The target is a bacterial type II toxin-antitoxin system mRNA interferase toxin of the RelE/StbE family.

Target sequence: MIIHVHRRFKKRYVKLSPFLREKIDRVIMLFEQTPFAPSLCNHALVGALKDKRAISVTSDIRIIYEMEGEHAVVLFLDVGRHGQVYK

Starting minibinder: SEAEEQARQDRINLETFERHMKAFRMTALALKAGGNRRRLLRRLRRILRAIRRFIRRSRLSPKLRRFAERQKRKAEAFLAAGGKGHIVALLPDN

A model of the two together, with the target as the first chain:
């Protein structure tokens, strides 16, 4: 698995609290080992975000990503509150 | 063909390089999670030496060499900051 980050993801990540950044770092580690671990709540998105997926960092904070080749290549597109990233 | 062989070599080299970078990120995460600071910093330096050696010894295409050098500089910056940087900063940009 090769993980890349989109500029939007990086911009939003650096503006989050140290606490949330630490949680995101742990979530990325878990995702790289076990992308479908139950705590990630990994699911496909619909509508305008069809072909994208989401994983949970907290009850409110999500990472939006896309993949190729059954997670051979992953691009983290966005991170933030669900109301902000699902637009 | 020669182009196909070059593409195969690039895939092998990229996979090997990314394995080093993954080990670096995992070690950096353990450091930030409160692991043994002295031991983990020593491991990060060892991985960085392996990355430098790989870049020096491998026949990398010009594009892959530029990518690997950029990722290496991210690892160098993380160590220069005493391991206090963001883990996301170690991931390749798209």

All structures and outcomes here are computed rather than measured, so even a believable effect on binding remains a prediction.

## Mutant 1: E18D and R25F

With E18D and R25F in its first helix, the binder underperforms the starting design in silico. Glu18 lies against target Ile2, which the shorter Asp only grazes. Phe25 meets target Ile28 but gives up the salt bridge from Arg25 to target Glu32. Binder Leu14 and Lys22 also lose their contacts, and Met26 shifts from target Met29 to Glu32. Either mutation could be responsible, and the start remains the working design.

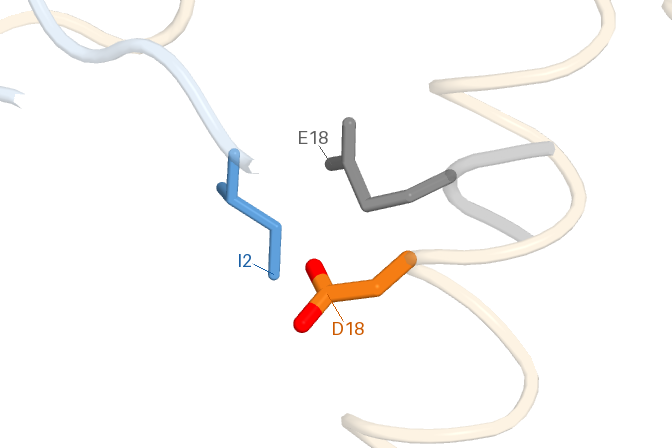
E18D beside target Ile2, with the old side chain in gray, the new one in orange and the target in blue. Throughout, dashed lines are the polar contacts of just the one model drawn; the text counts only contacts that most of the models share.

## Mutant 2: K22H, A33W and D93Y

Combining K22H, A33W and D93Y gives a mutant that underperforms badly in silico. It has no reliable placement on the target, so only the old contacts offer clues. In the first helix, Lys22 rests against target Glu32 and Ala33 brushes target Arg26. In the C-terminal loop, Asp93 forms a salt bridge with target Lys10. Removing charges that complement the target may contribute, as may the added bulk.

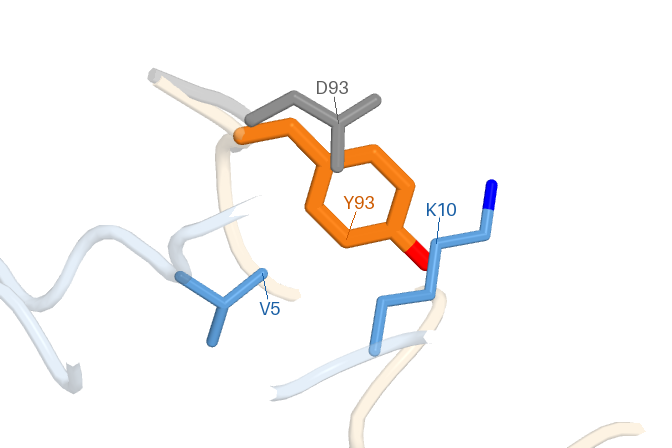
D93Y with target Val5 and Lys10.

## Mutant 3: V88A

On its own, V88A underperforms the working design in silico. Val88, in the loop, sits against target Phe9 and Tyr13. Alanine keeps the Tyr13 contact but no longer reaches Phe9, and a new contact between binder Arg25 and target Met29 does not compensate. This aromatic patch seems to need more nonpolar surface than a methyl group supplies.

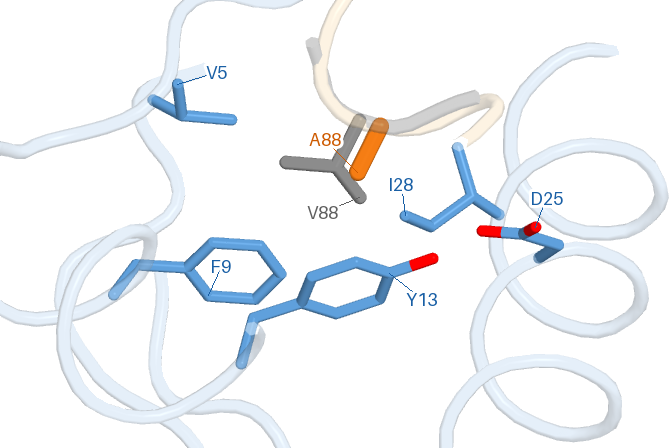
V88A among target Val5, Phe9, Tyr13, Asp25 and Ile28.

## Mutant 4: K22Q

K22Q is about level with the working design in silico. Like lysine, Gln22 lies against target Glu32, and its amide adds a hydrogen bond to that residue. Binder Val88 also picks up target Val5. A positive charge therefore looks dispensable at position 22, but with no gain, lysine stays.

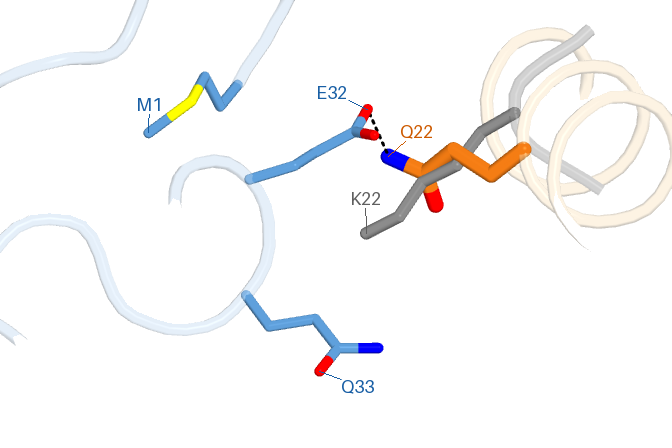
K22Q near target Met1, Glu32 and Gln33.

## Mutant 5: A33R

The single mutation A33R outperforms the working design in silico. Ala33 hardly reaches target Arg26, while the long arginine comes close to it. That puts two positive charges together, which would ordinarily be unfavorable, so the contacts do not explain the gain. This mutant becomes the working design.

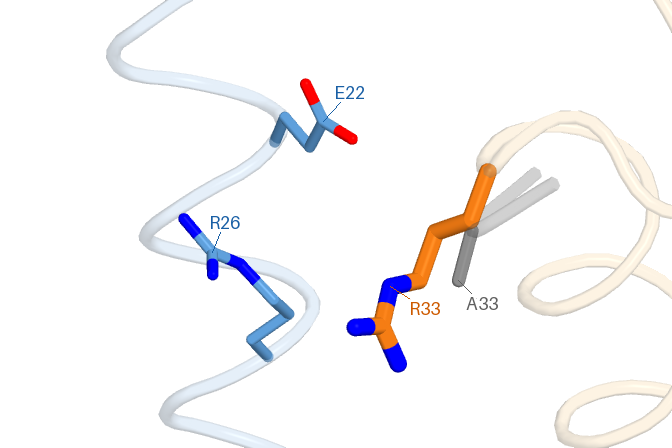
A33R with target Glu22 and Arg26.

## Mutant 6: L14F, R33Q and F67Y

Together, L14F, R33Q and F67Y underperform the new working design in silico. Phe14 covers target Ile2 as leucine does. Gln33 rests against target Arg26 without the like-charge pairing. In the third helix, Phe67 just brushes target His4, and tyrosine there makes no lasting contact. None of these differences clearly accounts for the drop, and Arg33 stays in the working design.

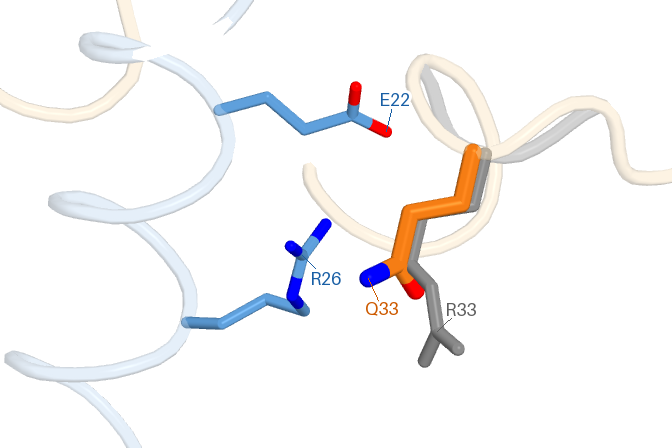
R33Q with target Glu22 and Arg26.

## Mutant 7: P92T

In silico, the loop mutation P92T underperforms the working design. Pro92 lies against target His4 and makes a backbone hydrogen bond with Val5, both on a target strand. Threonine preserves these interactions, so the contacts do not account for the loss. One possibility is that proline's ring, which restricts the backbone, holds the loop in a shape suited to the strand.

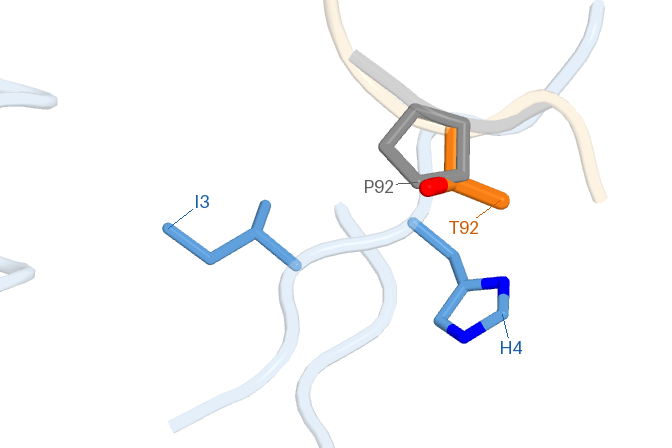
P92T alongside target Ile3 and His4.

## Mutant 8: K22Q and H86F

Pairing K22Q with H86F leaves performance essentially unchanged in silico. Gln22 still sits against target Glu32. His86, in the loop, touches target Tyr13 and Arg21, and phenylalanine extends that footprint to Pro18, Glu22 and Asp25. Elsewhere, binder Lys32 gains a salt bridge with target Glu22 and binder Arg25 reaches target Met29, but binder Glu18 comes near the like-charged target Glu32. The broader contact brings no net benefit, and neither mutation is kept.

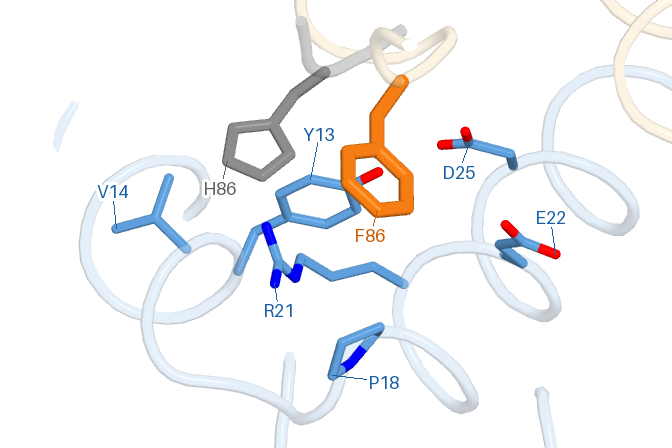
H86F among target Tyr13, Val14, Pro18, Arg21, Glu22 and Asp25.

## Mutant 9: M26I, H86V and D93G

The mutant carrying M26I, H86V and D93G underperforms the working design in silico. Ile26 makes fuller contact with target Met29 than methionine does here, and Val86 retains target Tyr13 and Arg21. Gly93 only skims target His4 and Val5, and the salt bridge to target Lys10 is gone. That loss, perhaps with glycine's added flexibility, is a plausible cause, though the other mutations may share in it.

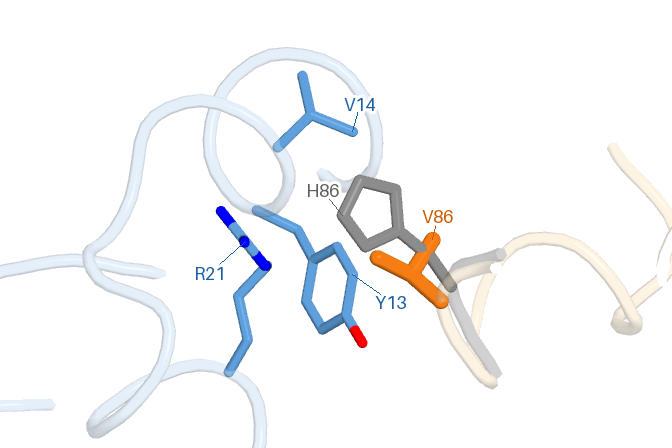
H86V with target Tyr13, Val14 and Arg21.

## Mutant 10: L29F, H86W and N94Q

L29F, H86W and N94Q jointly outperform the working design in silico. In the first helix, Leu29 touches target Met29, while Phe29 also reaches Asp25 and Arg26. Trp86 keeps target Tyr13 and Arg21 and adds Pro18 and Glu22. At the C-terminus, Gln94 preserves asparagine's backbone hydrogen bond with target Val5 and its contact with Leu75.

The larger rings may help by covering more of the target's helical surface, including the nonpolar stems of its charged side chains. However, Phe86 also spreads further without a gain in mutant 8, and no mutation here can be credited alone. All three join Arg33 in the working design.

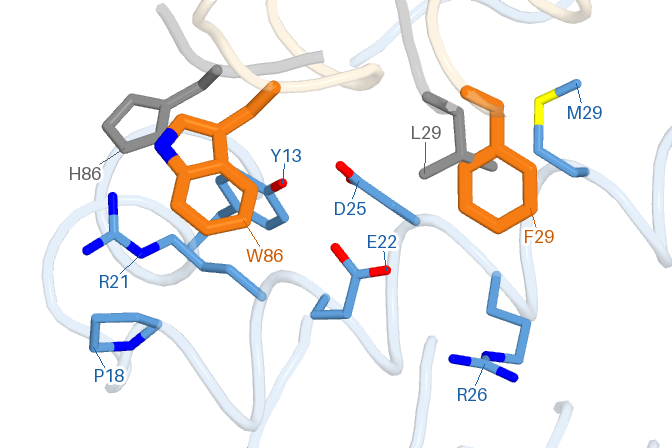
H86W and L29F with target Tyr13, Pro18, Arg21, Glu22, Asp25, Arg26 and Met29.

## Mutant 11: K22Y, L91K and P92V

With K22Y, L91K and P92V, the binder underperforms by a wide margin in silico. No dependable bound structure emerges. In the working design, Leu91 nestles among target Ile3, Val5 and Ile28, and burying a charged lysine there would probably be costly. The mutant also replaces Pro92, already shown to be sensitive, and Lys22 beside target Glu32, so the cause cannot be narrowed down.

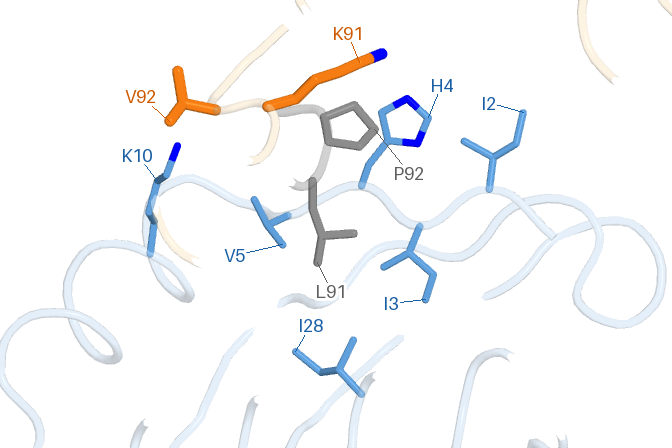
L91K and P92V laid onto the working design's pose, with target Ile2, Ile3, His4, Val5, Lys10 and Ile28.

## Mutant 12: L14H

L14H performs much like the working design in silico. Histidine lies against target Ile2 just as leucine does, suggesting that this helix position does not strictly need an aliphatic side chain. Leu14 is retained.

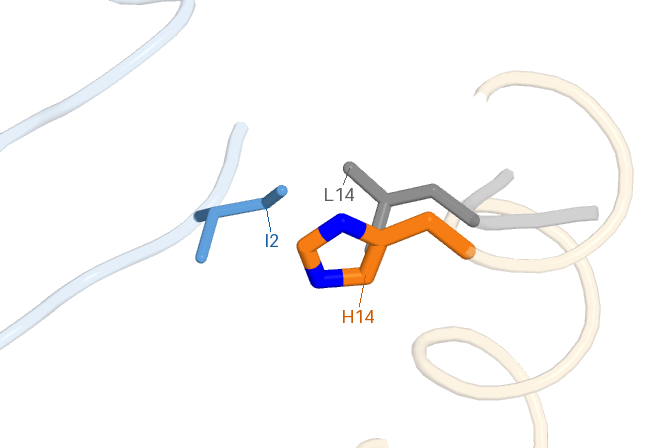
L14H beside target Ile2.

## Mutant 13: K22H, M26E and P92Q

The combination of K22H, M26E and P92Q severely underperforms the working design in silico. His22 loses hold of target Glu32. Glu26 trades methionine's contact with target Met29 for a position near Glu32, bringing two acids together. Gln92 keeps target His4 and the backbone bond to Val5 but loses Ile3.

The first helix appears to shift. Binder Leu14 and Glu18 leave target Ile2, and the Arg25 salt bridge breaks, while binder Phe29 meets target Glu32 and binder Lys32 and Arg33 meet target Met29. Charge repulsion could drive this, although the loss of proline may also contribute to the result.

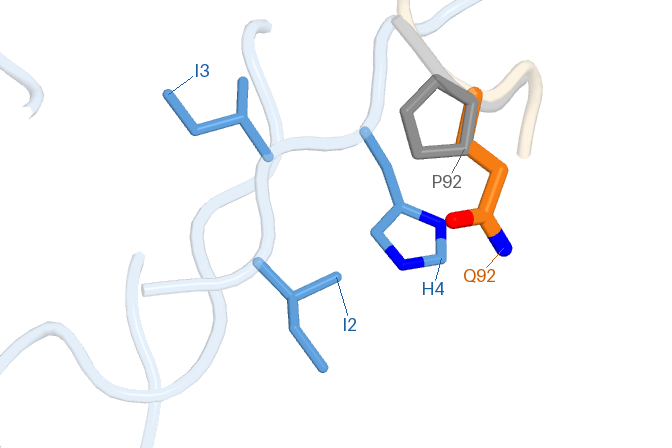
P92Q with target Ile2, Ile3 and His4.

## Mutant 14: R25T, F29L and P92K

A mutant with R25T, F29L and P92K greatly underperforms in silico. Its position on the target is too uncertain to read new contacts from. Threonine cannot reproduce the salt bridge from Arg25 to target Glu32 and is much shorter for reaching Met29. Position 29 returns to leucine, giving up the ring that spans target Asp25, Arg26 and Met29, and the loop again loses its proline. Earlier designs tolerate Leu29, which makes the other two mutations likelier suspects.

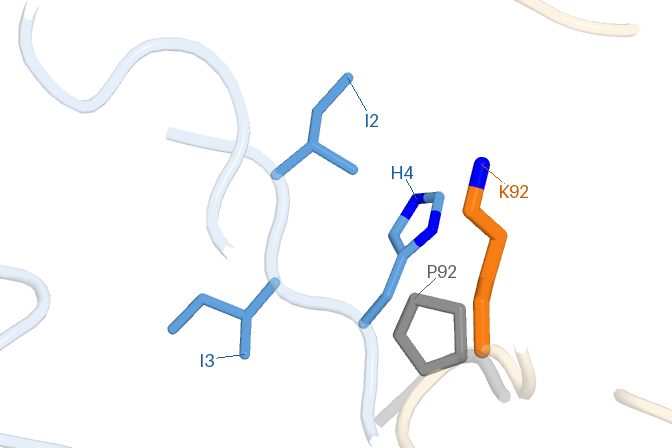
P92K with target Ile2, Ile3 and His4.

## Mutant 15: R33Q and A89D

Made together, R33Q and A89D outperform the working design in silico. Gln33 replaces the like-charge pairing with a hydrogen bond to target Arg26. Ala89 has no persistent partner, whereas Asp89 forms a salt bridge with target Lys10, which binder Asp93 also engages. Nearby in the loop, Ile87 gains target Met29 and Val88 gains a backbone hydrogen bond to target Asp25.

Both mutations suit the positive residues they face. Since R33Q also appears in the underperforming mutant 6, and neither is tested alone, their shares are unknown. Both enter the working design.

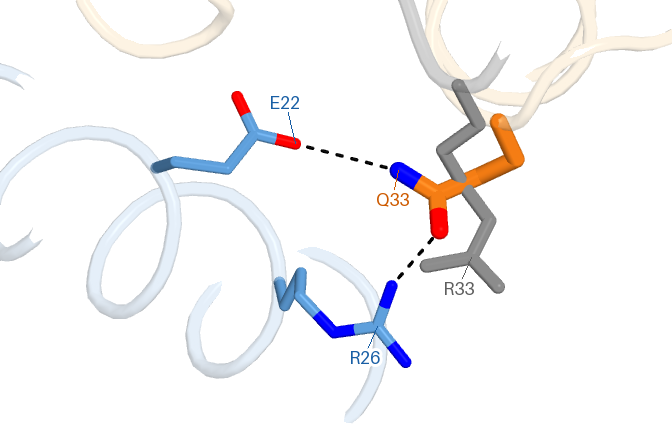
R33Q near target Glu22 and Arg26.

## Mutant 16: I87K and V88E

In silico, I87K plus V88E underperforms the working design by a large margin. No trustworthy complex is predicted. Ile87 ordinarily lies against target Asp25 and Met29, Val88 lies against target Phe9, Lys10 and Tyr13, and both make backbone hydrogen bonds to Asp25. Although each new charge has an opposite charge nearby, losing the nonpolar packing probably matters more, consistent with V88A.

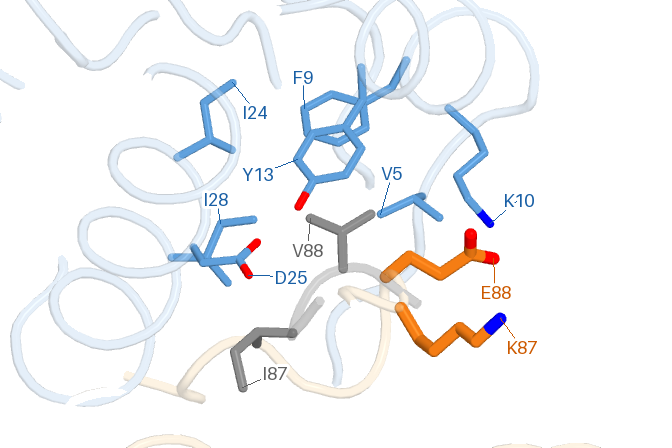
V88E and I87K laid onto the working design's pose, with target Val5, Phe9, Lys10, Tyr13, Ile24, Asp25 and Ile28.

## The resulting design

The best design overall is mutant 15, which differs from the start by L29F, A33Q, H86W, A89D and N94Q. It far outperforms the starting design in silico, and its interface is predicted with confidence.

Final sequence: SEAEEQARQDRINLETFERHMKAFRMTAFALKQGGNRRRLLRRLRRILRAIRRFIRRSRLSPKLRRFAERQKRKAEAFLAAGGKGWIVDLLPDQ

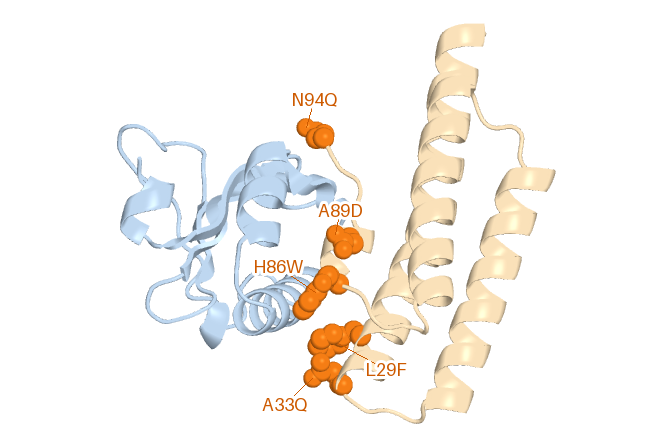
The whole final complex, with the target in pale blue, the binder in pale orange and side chains that differ from the start as orange spheres.

## What this target wants

The predictions favor a binder that engages the target with both its first helix and its C-terminal loop. In the loop, they favor nonpolar side chains: Ile87 by target Met29, Val88 against target Phe9 and Tyr13, and Leu91 among target Ile3, Val5 and Ile28. Pro92 and Gln94 make backbone bonds to target Val5, and every mutant lacking the proline underperforms. Acids at binder positions 89 and 93 complement target Lys10.

On the helix, the favored arrangement pairs Arg25 with target Glu32 and offers Gln33 as a hydrogen-bond partner for target Arg26. Large aromatics at helix position 29 and loop position 86 cover the target's helical surface, though their benefit appears only in combination. Binder positions 14 and 22 have some latitude, accepting histidine and glutamine respectively.

The predictions argue against shrinking Val88 or replacing Pro92. With less certainty, because the mutations come in groups, they also disfavor charges at binder positions 87, 88 and 91, an acid at position 26 near target Glu32, and removing the salt bridges made by Arg25 and Asp93.